The binder covers a patch of asymmetrical bis(5'-nucleosyl)-tetraphosphatase made of helical segments, nearby loops and a small piece of strand.

Target sequence: MAVRACGLIVFRLLANCVPPKDNIEYLLLQTSYGKHHWTPPKGHVDPGEDDLTTALRETQEEAGLTAEHLRVIDGFVQQLRYEVQGKPKEVLYWLAELRDPETELTLSDEHQDYRWARLEDACSLAQYKDMQDTLRAAHQYLETWKHKQ

Starting antibody Fv: VH: EVQLQESGPSLVKPSQTLSLTCSVTGDSISSGLWSWIRKFPGNKLEYMGYINSRGGTKYHPSLKSRISITRDTSKNQYYLQLNSVTTEDTATYYCARLSKGYWGQGTSVTVSS VL: DIVLTQSPATLSVTPGDSVSLSCRASQSILKFLHWYQQKSHESPRLLIKYASTLMSGIPSRFSGSGSGTDFTLSINSVETEDFGMYFCQQAYSNTYTFGGGTKLEIK

Predicted structure:
Amino acid sequence: MAVRACGLIVFRLLANCVPPKDNIEYLLLQTSYGKHHWTPPKGHVDPGEDDLTTALRETQEEAGLTAEHLRVIDGFVQQLRYEVQGKPKEVLYWLAELRDPETELTLSDEHQDYRWARLEDACSLAQYKDMQDTLRAAHQYLETWKHKQ
Amino acid sequence: EVQLQESGPSLVKPSQTLSLTCSVTGDSISSGLWSWIRKFPGNKLEYMGYINSRGGTKYHPSLKSRISITRDTSKNQYYLQLNSVTTEDTATYYCARLSKGYWGQGTSVTVSS
Amino acid sequence: DIVLTQSPATLSVTPGDSVSLSCRASQSILKFLHWYQQKSHESPRLLIKYASTLMSGIPSRFSGSGSGTDFTLSINSVETEDFGMYFCQQAYSNTYTFGGGTKLEIK
Repeated sequence: MAVRACGLIVFRLLANCVPPKDNIEYLLLQTSYGKHHWTPPKGHVDPGEDDLTTALRETQEEAGLTAEHLRVIDGFVQQLRYEVQGKPKEVLYWLAELRDPETELTLSDEHQDYRWARLEDACSLAQYKDMQDTLRAAHQYLETWKHKQ
Repeated sequence: EVQLQESGPSLVKPSQTLSLTCSVTGDSISSGLWSWIRKFPGNKLEYMGYINSRGGTKYHPSLKSRISITRDTSKNQYYLQLNSVTTEDTATYYCARLSKGYWGQGTSVTVSS
Repeated sequence: DIVLTQSPATLSVTPGDSVSLSCRASQSILKFLHWYQQKSHESPRLLIKYASTLMSGIPSRFSGSGSGTDFTLSINSVETEDFGMYFCQQAYSNTYTFGGGTKLEIK
């Protein structure tokens, strides 16, 4: 049985960017343990909890962002599958906008730092190819989405 | 094991400033959100605001012009200051770490001449 | 502000009865609702977080359910130590609000 986790790729839109069209930044959290990996907020599904509620709950617990701070973007869910200690693991990522880009985060004990990063810097912080591919898929989706807004 | 304890005056005159202290043991106020809540006569609870791990604050809009929450991390204490009080501010005041379910005992404050 | 309406205001029961307490939100708060118990001269005690997750150390006779706007706290076979006030609180917005409470009292 795969270990199931759900997470949220949180992005913000910046005003007055150079170049103006390159205005998307992604939230990555650095773990306070192990090799201090950088990922979007995520965590395990609690008994009786649906996946999107899990993603929102973990984002609130790990980054201090409440469901009201966030706008979940319809039509994007990305699945990652990999192994940890020989056991299969699955993470589902939704995509959400931080409504006020200047909102401050409150990290839990599990994370020691956070970054808002444009795509290439976000991919550099992310260590694994699967996470990098997920961020690029979100970015491609958002380029279409933000031009419709 | 984690304890929060409110302290301060039990009686404050109208138009004065109410000042309360929350002393925290067993956990560090340099992490998480630390809140003030009050309970009015008649059992109505009102969330007043918080101070976060970086000293940033968020206040209930109805109190924003009168409230200040500050901290001293070296003493592991955080503070409530409520200016220009009226009898309508009479309540039991609690400090809390809501996400963990930790609350102080509460301190009763009466605003009266 | 998100308004939470609790009903009934008072619920009179005999120990051993099973009861349900209602909390309704003025807008969807998903599952971002917590339940507290407060006995006389005590601080509130967190019973359930996120609508249905029972806190460690809380007896299994307590359970929570609901999502969106309608939430229920259930107590199966009320014990004498359960009498007191019960409050719901929403954590959907960081302008947190509480319900008006339900008093659970002995019949």

Heavy and light chain residues carry the prefixes H: and L:, numbered sequentially along each chain, and unprefixed residues belong to the target. Every structure and effect on binding here is a computational prediction, not a measurement. Each candidate is made from, and compared with, the best design so far, called the template.

Where does the H:R54G candidate land relative to the starting template? Below it, by prediction. H:Arg54, in CDR-H2, rests against Tyr114. Glycine removes that side chain, and the candidate cannot be placed reliably on the target, which suggests that the packing matters.

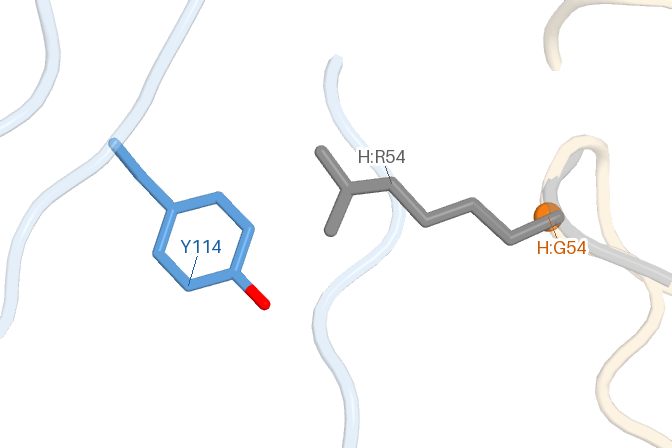
H:R54G is laid onto the template's pose near Tyr114, with the old side chain gray, the new residue orange and the target's residues blue. The close-ups each come from a single predicted structure, whose polar contacts are dashed; the text goes by what most predictions agree on, which may be fewer bonds.

Is predicted binding diminished in the L:S93I candidate? Yes, greatly. L:Ser93, in CDR-L3, lies against Glu68 and hydrogen-bonds to it, whereas isoleucine yields no trustworthy pose. A small hydroxyl probably suits this acidic neighbor better than a branched hydrocarbon does.

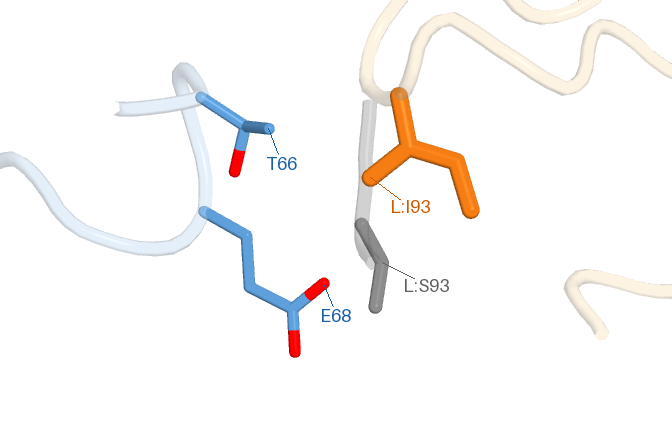
L:S93I is shown with Thr66 and Glu68.

True or false: with L:Y92S, the binder is expected to bind less well than the template. True, far less well. L:Tyr92 packs against Ala67 and Glu68 while its backbone hydrogen-bonds to Thr66 and the Glu68 backbone. Serine could in principle keep those bonds, but its pose is uncertain, so the ring may help seat CDR-L3.

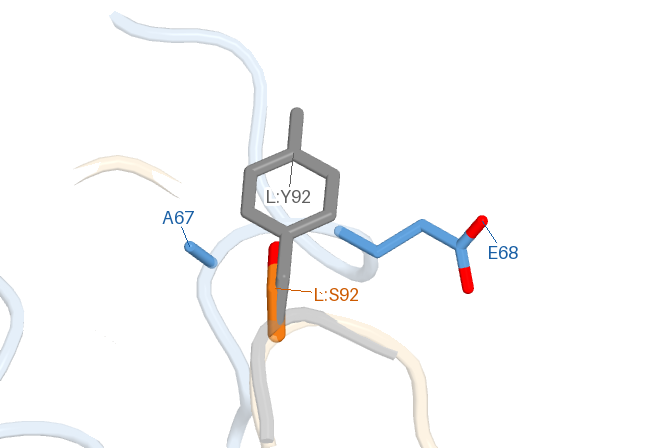
L:Y92S is laid onto the template's pose beside Ala67 and Glu68.

What happens to binding if we go with H:R54H? It is predicted to weaken. The arginine's contact with Tyr114 again gives way to an uncertain placement. Histidine's ring apparently cannot replace the reach or dependable positive charge of arginine.

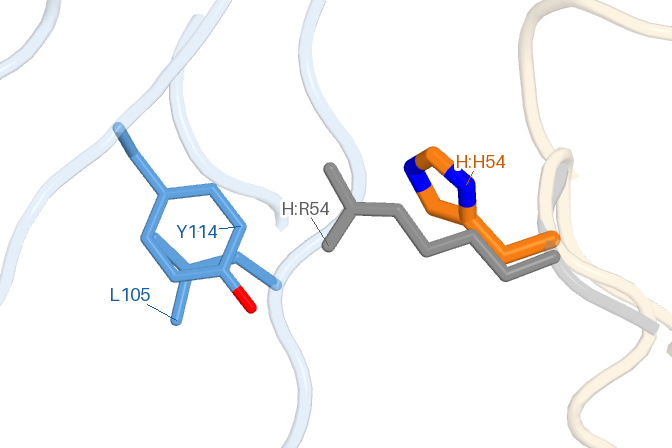
H:R54H is overlaid on the template's pose with Leu105 and Tyr114.

Where does L:T53I land relative to the template? It is computed to fall below it. L:Thr53, in CDR-L2, only grazes Asp46, and isoleucine leaves the docking unresolved. Losing a hydroxyl near an acid may be unfavorable, though so faint a contact explains little.

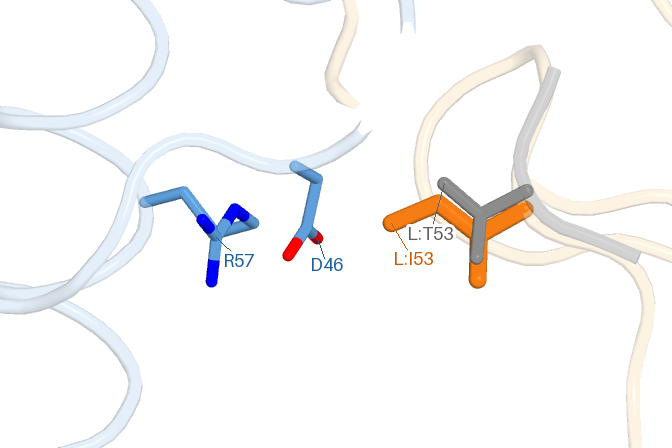
L:T53I is overlaid on the template's pose near Asp46 and Arg57.

Is modelled binding diminished with H:G56L? No, it is enhanced, and this candidate becomes the template. H:Gly56, in CDR-H2, hardly reaches Glu104, but leucine packs against it, plausibly along the nonpolar part of its side chain. Hydrogen bonds also appear between H:Asn52 and Thr106 and between the L:Ala91 backbone and Gln60, suggesting that both chains settle more closely.

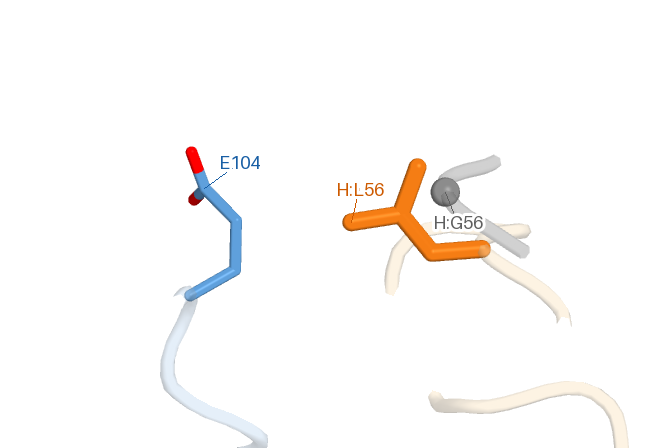
H:G56L is shown with Glu104.

True or false: with L:N94R, predicted binding falls short of the template's. True, by a wide margin. L:Asn94, in CDR-L3, hydrogen-bonds to His69 in the starting design, but in this template it only brushes Thr66, Glu68 and His69. Arginine gives no dependable pose, perhaps because it is too bulky here despite the nearby acid.

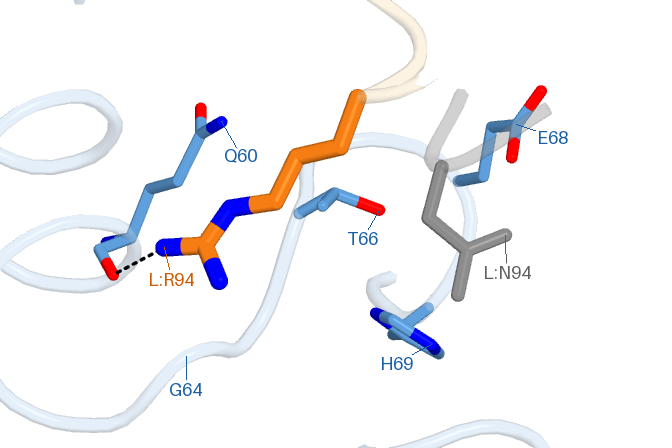
L:N94R is shown among Gln60, Gly64, Thr66, Glu68 and His69.

What happens to binding with H:S53T? It is roughly unchanged in the prediction, so the template stays. H:Ser53, in CDR-H2, skims Thr106 and Leu107. Threonine, with its extra methyl group, packs against Thr106, but this seems to add little.

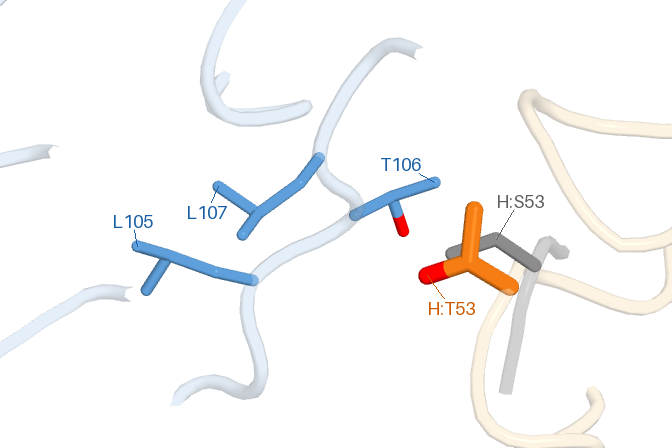
H:S53T is shown with Leu105, Thr106 and Leu107.

Where does L:S93E land relative to the template? Far below it, as modelled. Serine's hydrogen bond and packing with Glu68 give way to an unreliable pose. Repulsion between the two glutamates is plausible, but isoleucine also fares badly, so added size or the lost hydroxyl may be the shared cause.

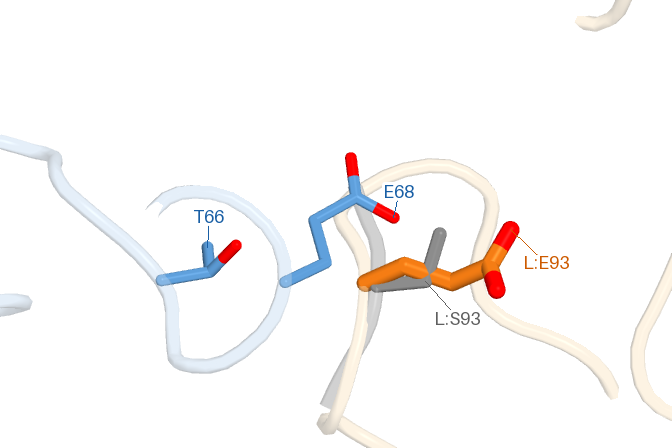
L:S93E is shown with Thr66 and Glu68.

Is binding expected to diminish with L:K31Y? Yes, sharply. L:Lys31, in CDR-L1, forms a salt bridge with Asp50 and leans on the target's Thr53. Tyrosine cannot supply the positive charge, which may be why no convincing complex emerges.

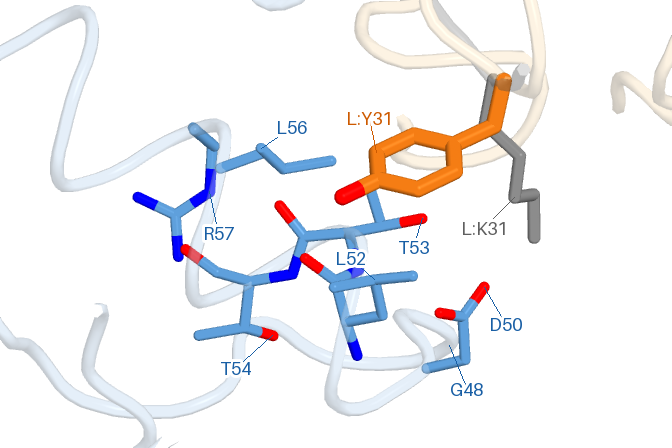
L:K31Y is laid onto the template's pose near target residues including Asp50, Thr53 and Arg57.

True or false: with L:N94A, the binder no longer binds as well as the template. False; it is predicted to bind better, and the edit is carried forward. Alanine, like asparagine, makes only glancing contact with Thr66, Glu68 and His69, while H:Ser31 loses a hydrogen bond to the Asp109 backbone. These contacts do not explain the gain, although a preference for small size would also fit the arginine result.

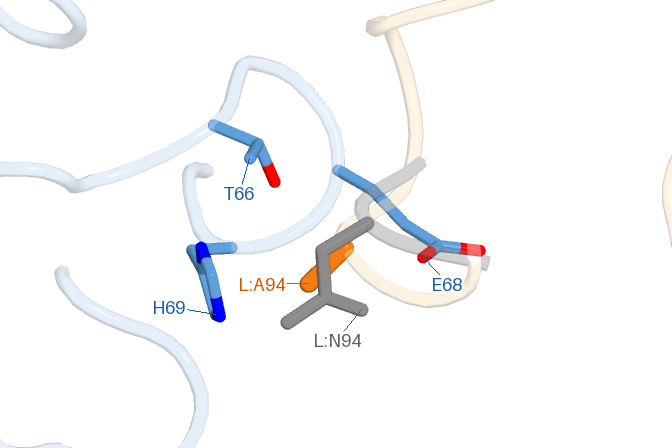
L:N94A is shown with Thr66, Glu68 and His69.

What happens if we go with H:L33I? Computed binding hardly moves, and the edit is not kept. Both isomers pack against Thr106 from CDR-H1, so either shape seems to serve. The salt bridge between L:Lys31 and Asp50, missing from the current template, reappears without a clear benefit.

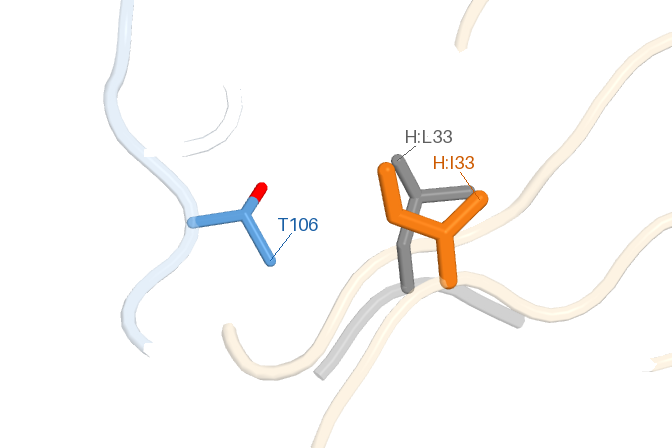
H:L33I is shown with Thr106.

Where does L:Y92W land relative to the template? The prediction puts it below. Tryptophan keeps tyrosine's packing against Ala67 and Glu68 and its backbone bonds to Thr66 and Glu68, so the contacts leave the loss unexplained. Taken with the serine result, it suggests that tyrosine is close to the preferred size and shape.

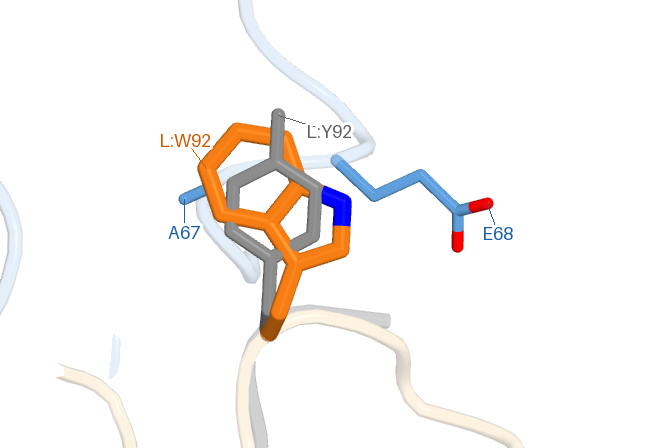
L:Y92W is shown with Ala67 and Glu68.

Is predicted binding diminished with H:S31R? No, it is about the same, and the template stands. H:Ser31, in CDR-H1, hydrogen-bonds to Asp109, whereas arginine packs against that residue and forms a salt bridge. The cost of ordering and desolvating a long charged side chain may cancel the attraction.

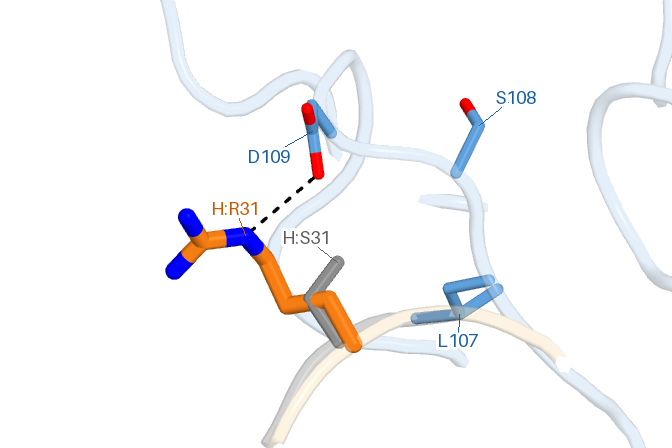
H:S31R is shown with Leu107, Ser108 and Asp109.

True or false: with H:S53D, the binder is expected to bind less well than the template. False; it is modelled to bind far better and becomes the template. Serine only skims Leu105, Thr106 and Leu107, but aspartate packs against the latter two and hydrogen-bonds to the Leu107 backbone. H:Ser31 also gains packing with Ser108, and H:Asn52 a hydrogen bond to the Leu105 backbone. A carboxylate is a good partner for a backbone NH and may draw the heavy chain against this loop, which threonine's packing alone apparently cannot do.

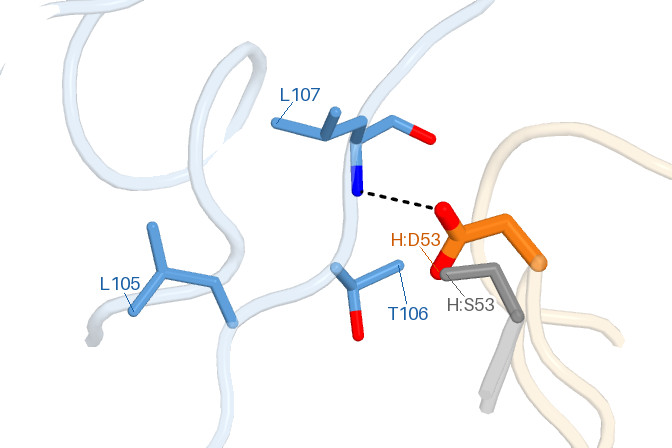
H:S53D is shown with Leu105, Thr106 and Leu107.

What happens to binding with L:T53S? Very little, by prediction, so threonine stays. Its faint touch on Asp46 is lost, and serine makes no consistent target contact. Since isoleucine does worse, polarity may matter more here than contact.

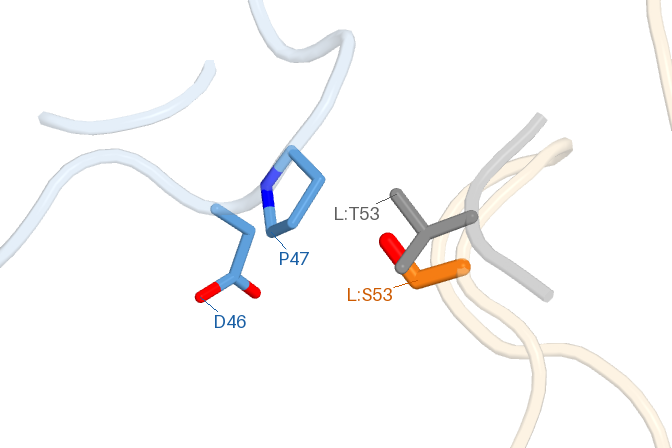
L:T53S is shown with Asp46 and Pro47.

Where does L:Y50F land relative to the template? On par in computed binding, and the edit is not adopted. Either ring in this CDR-L2 position lies against Arg57, so the tyrosine hydroxyl appears dispensable.

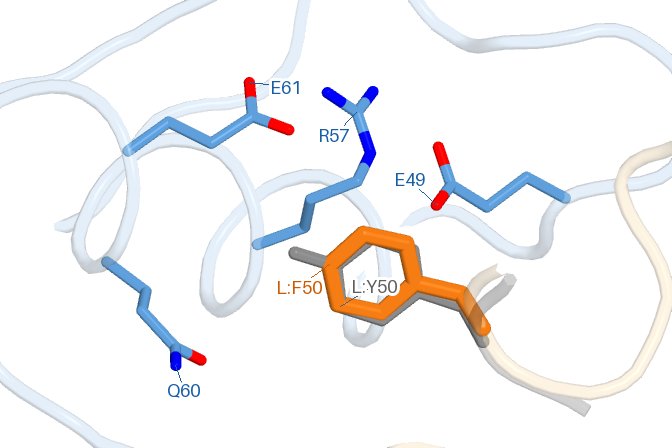
L:Y50F is shown with Glu49, Arg57, Gln60 and Glu61.

The best design overall is H:G56L+L:N94A+H:S53D, which has a confidently modelled interface and is predicted to bind far better than the starting antibody.

Final sequence: VH: EVQLQESGPSLVKPSQTLSLTCSVTGDSISSGLWSWIRKFPGNKLEYMGYINDRGLTKYHPSLKSRISITRDTSKNQYYLQLNSVTTEDTATYYCARLSKGYWGQGTSVTVSS VL: DIVLTQSPATLSVTPGDSVSLSCRASQSILKFLHWYQQKSHESPRLLIKYASTLMSGIPSRFSGSGSGTDFTLSINSVETEDFGMYFCQQAYSATYTFGGGTKLEIK

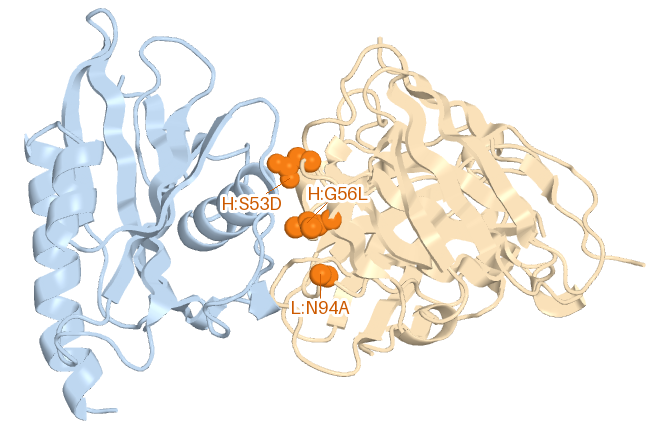
The final complex is shown with the target pale blue, the binder pale orange and the side chains changed by H:G56L+L:N94A+H:S53D as orange spheres.

The predictions favor a heavy chain that follows the target loop from Glu104 to Asp109 and bonds to its backbone. That calls for a short acceptor, H:Asp53, at Leu107 and a nonpolar side chain, H:Leu56, against Glu104. The long, positive H:Arg54 pairs with Glu104, bonds to the Leu105 backbone and rests on Tyr114. H:Asn52 and the H:Gly32 backbone add hydrogen bonds, though neither is tested by an edit, and either leucine or isoleucine at H:33 covers Thr106.

On the helical side, they favor L:Tyr92 against Ala67 and Glu68, the small hydroxyl of L:Ser93 at Glu68, a compact L:Ala94, a positive L:Lys31 near Asp50 and an aromatic ring at L:50 against Arg57. The unedited L:Phe32 packs against Leu56, Arg57, Gln60 and Ala67.

They disfavor bulk at L:93 or L:94, a smaller or larger replacement for L:Tyr92, shortening H:Arg54, tyrosine at L:31 and isoleucine at L:53. An added salt bridge or packing contact does not by itself ensure better predicted binding.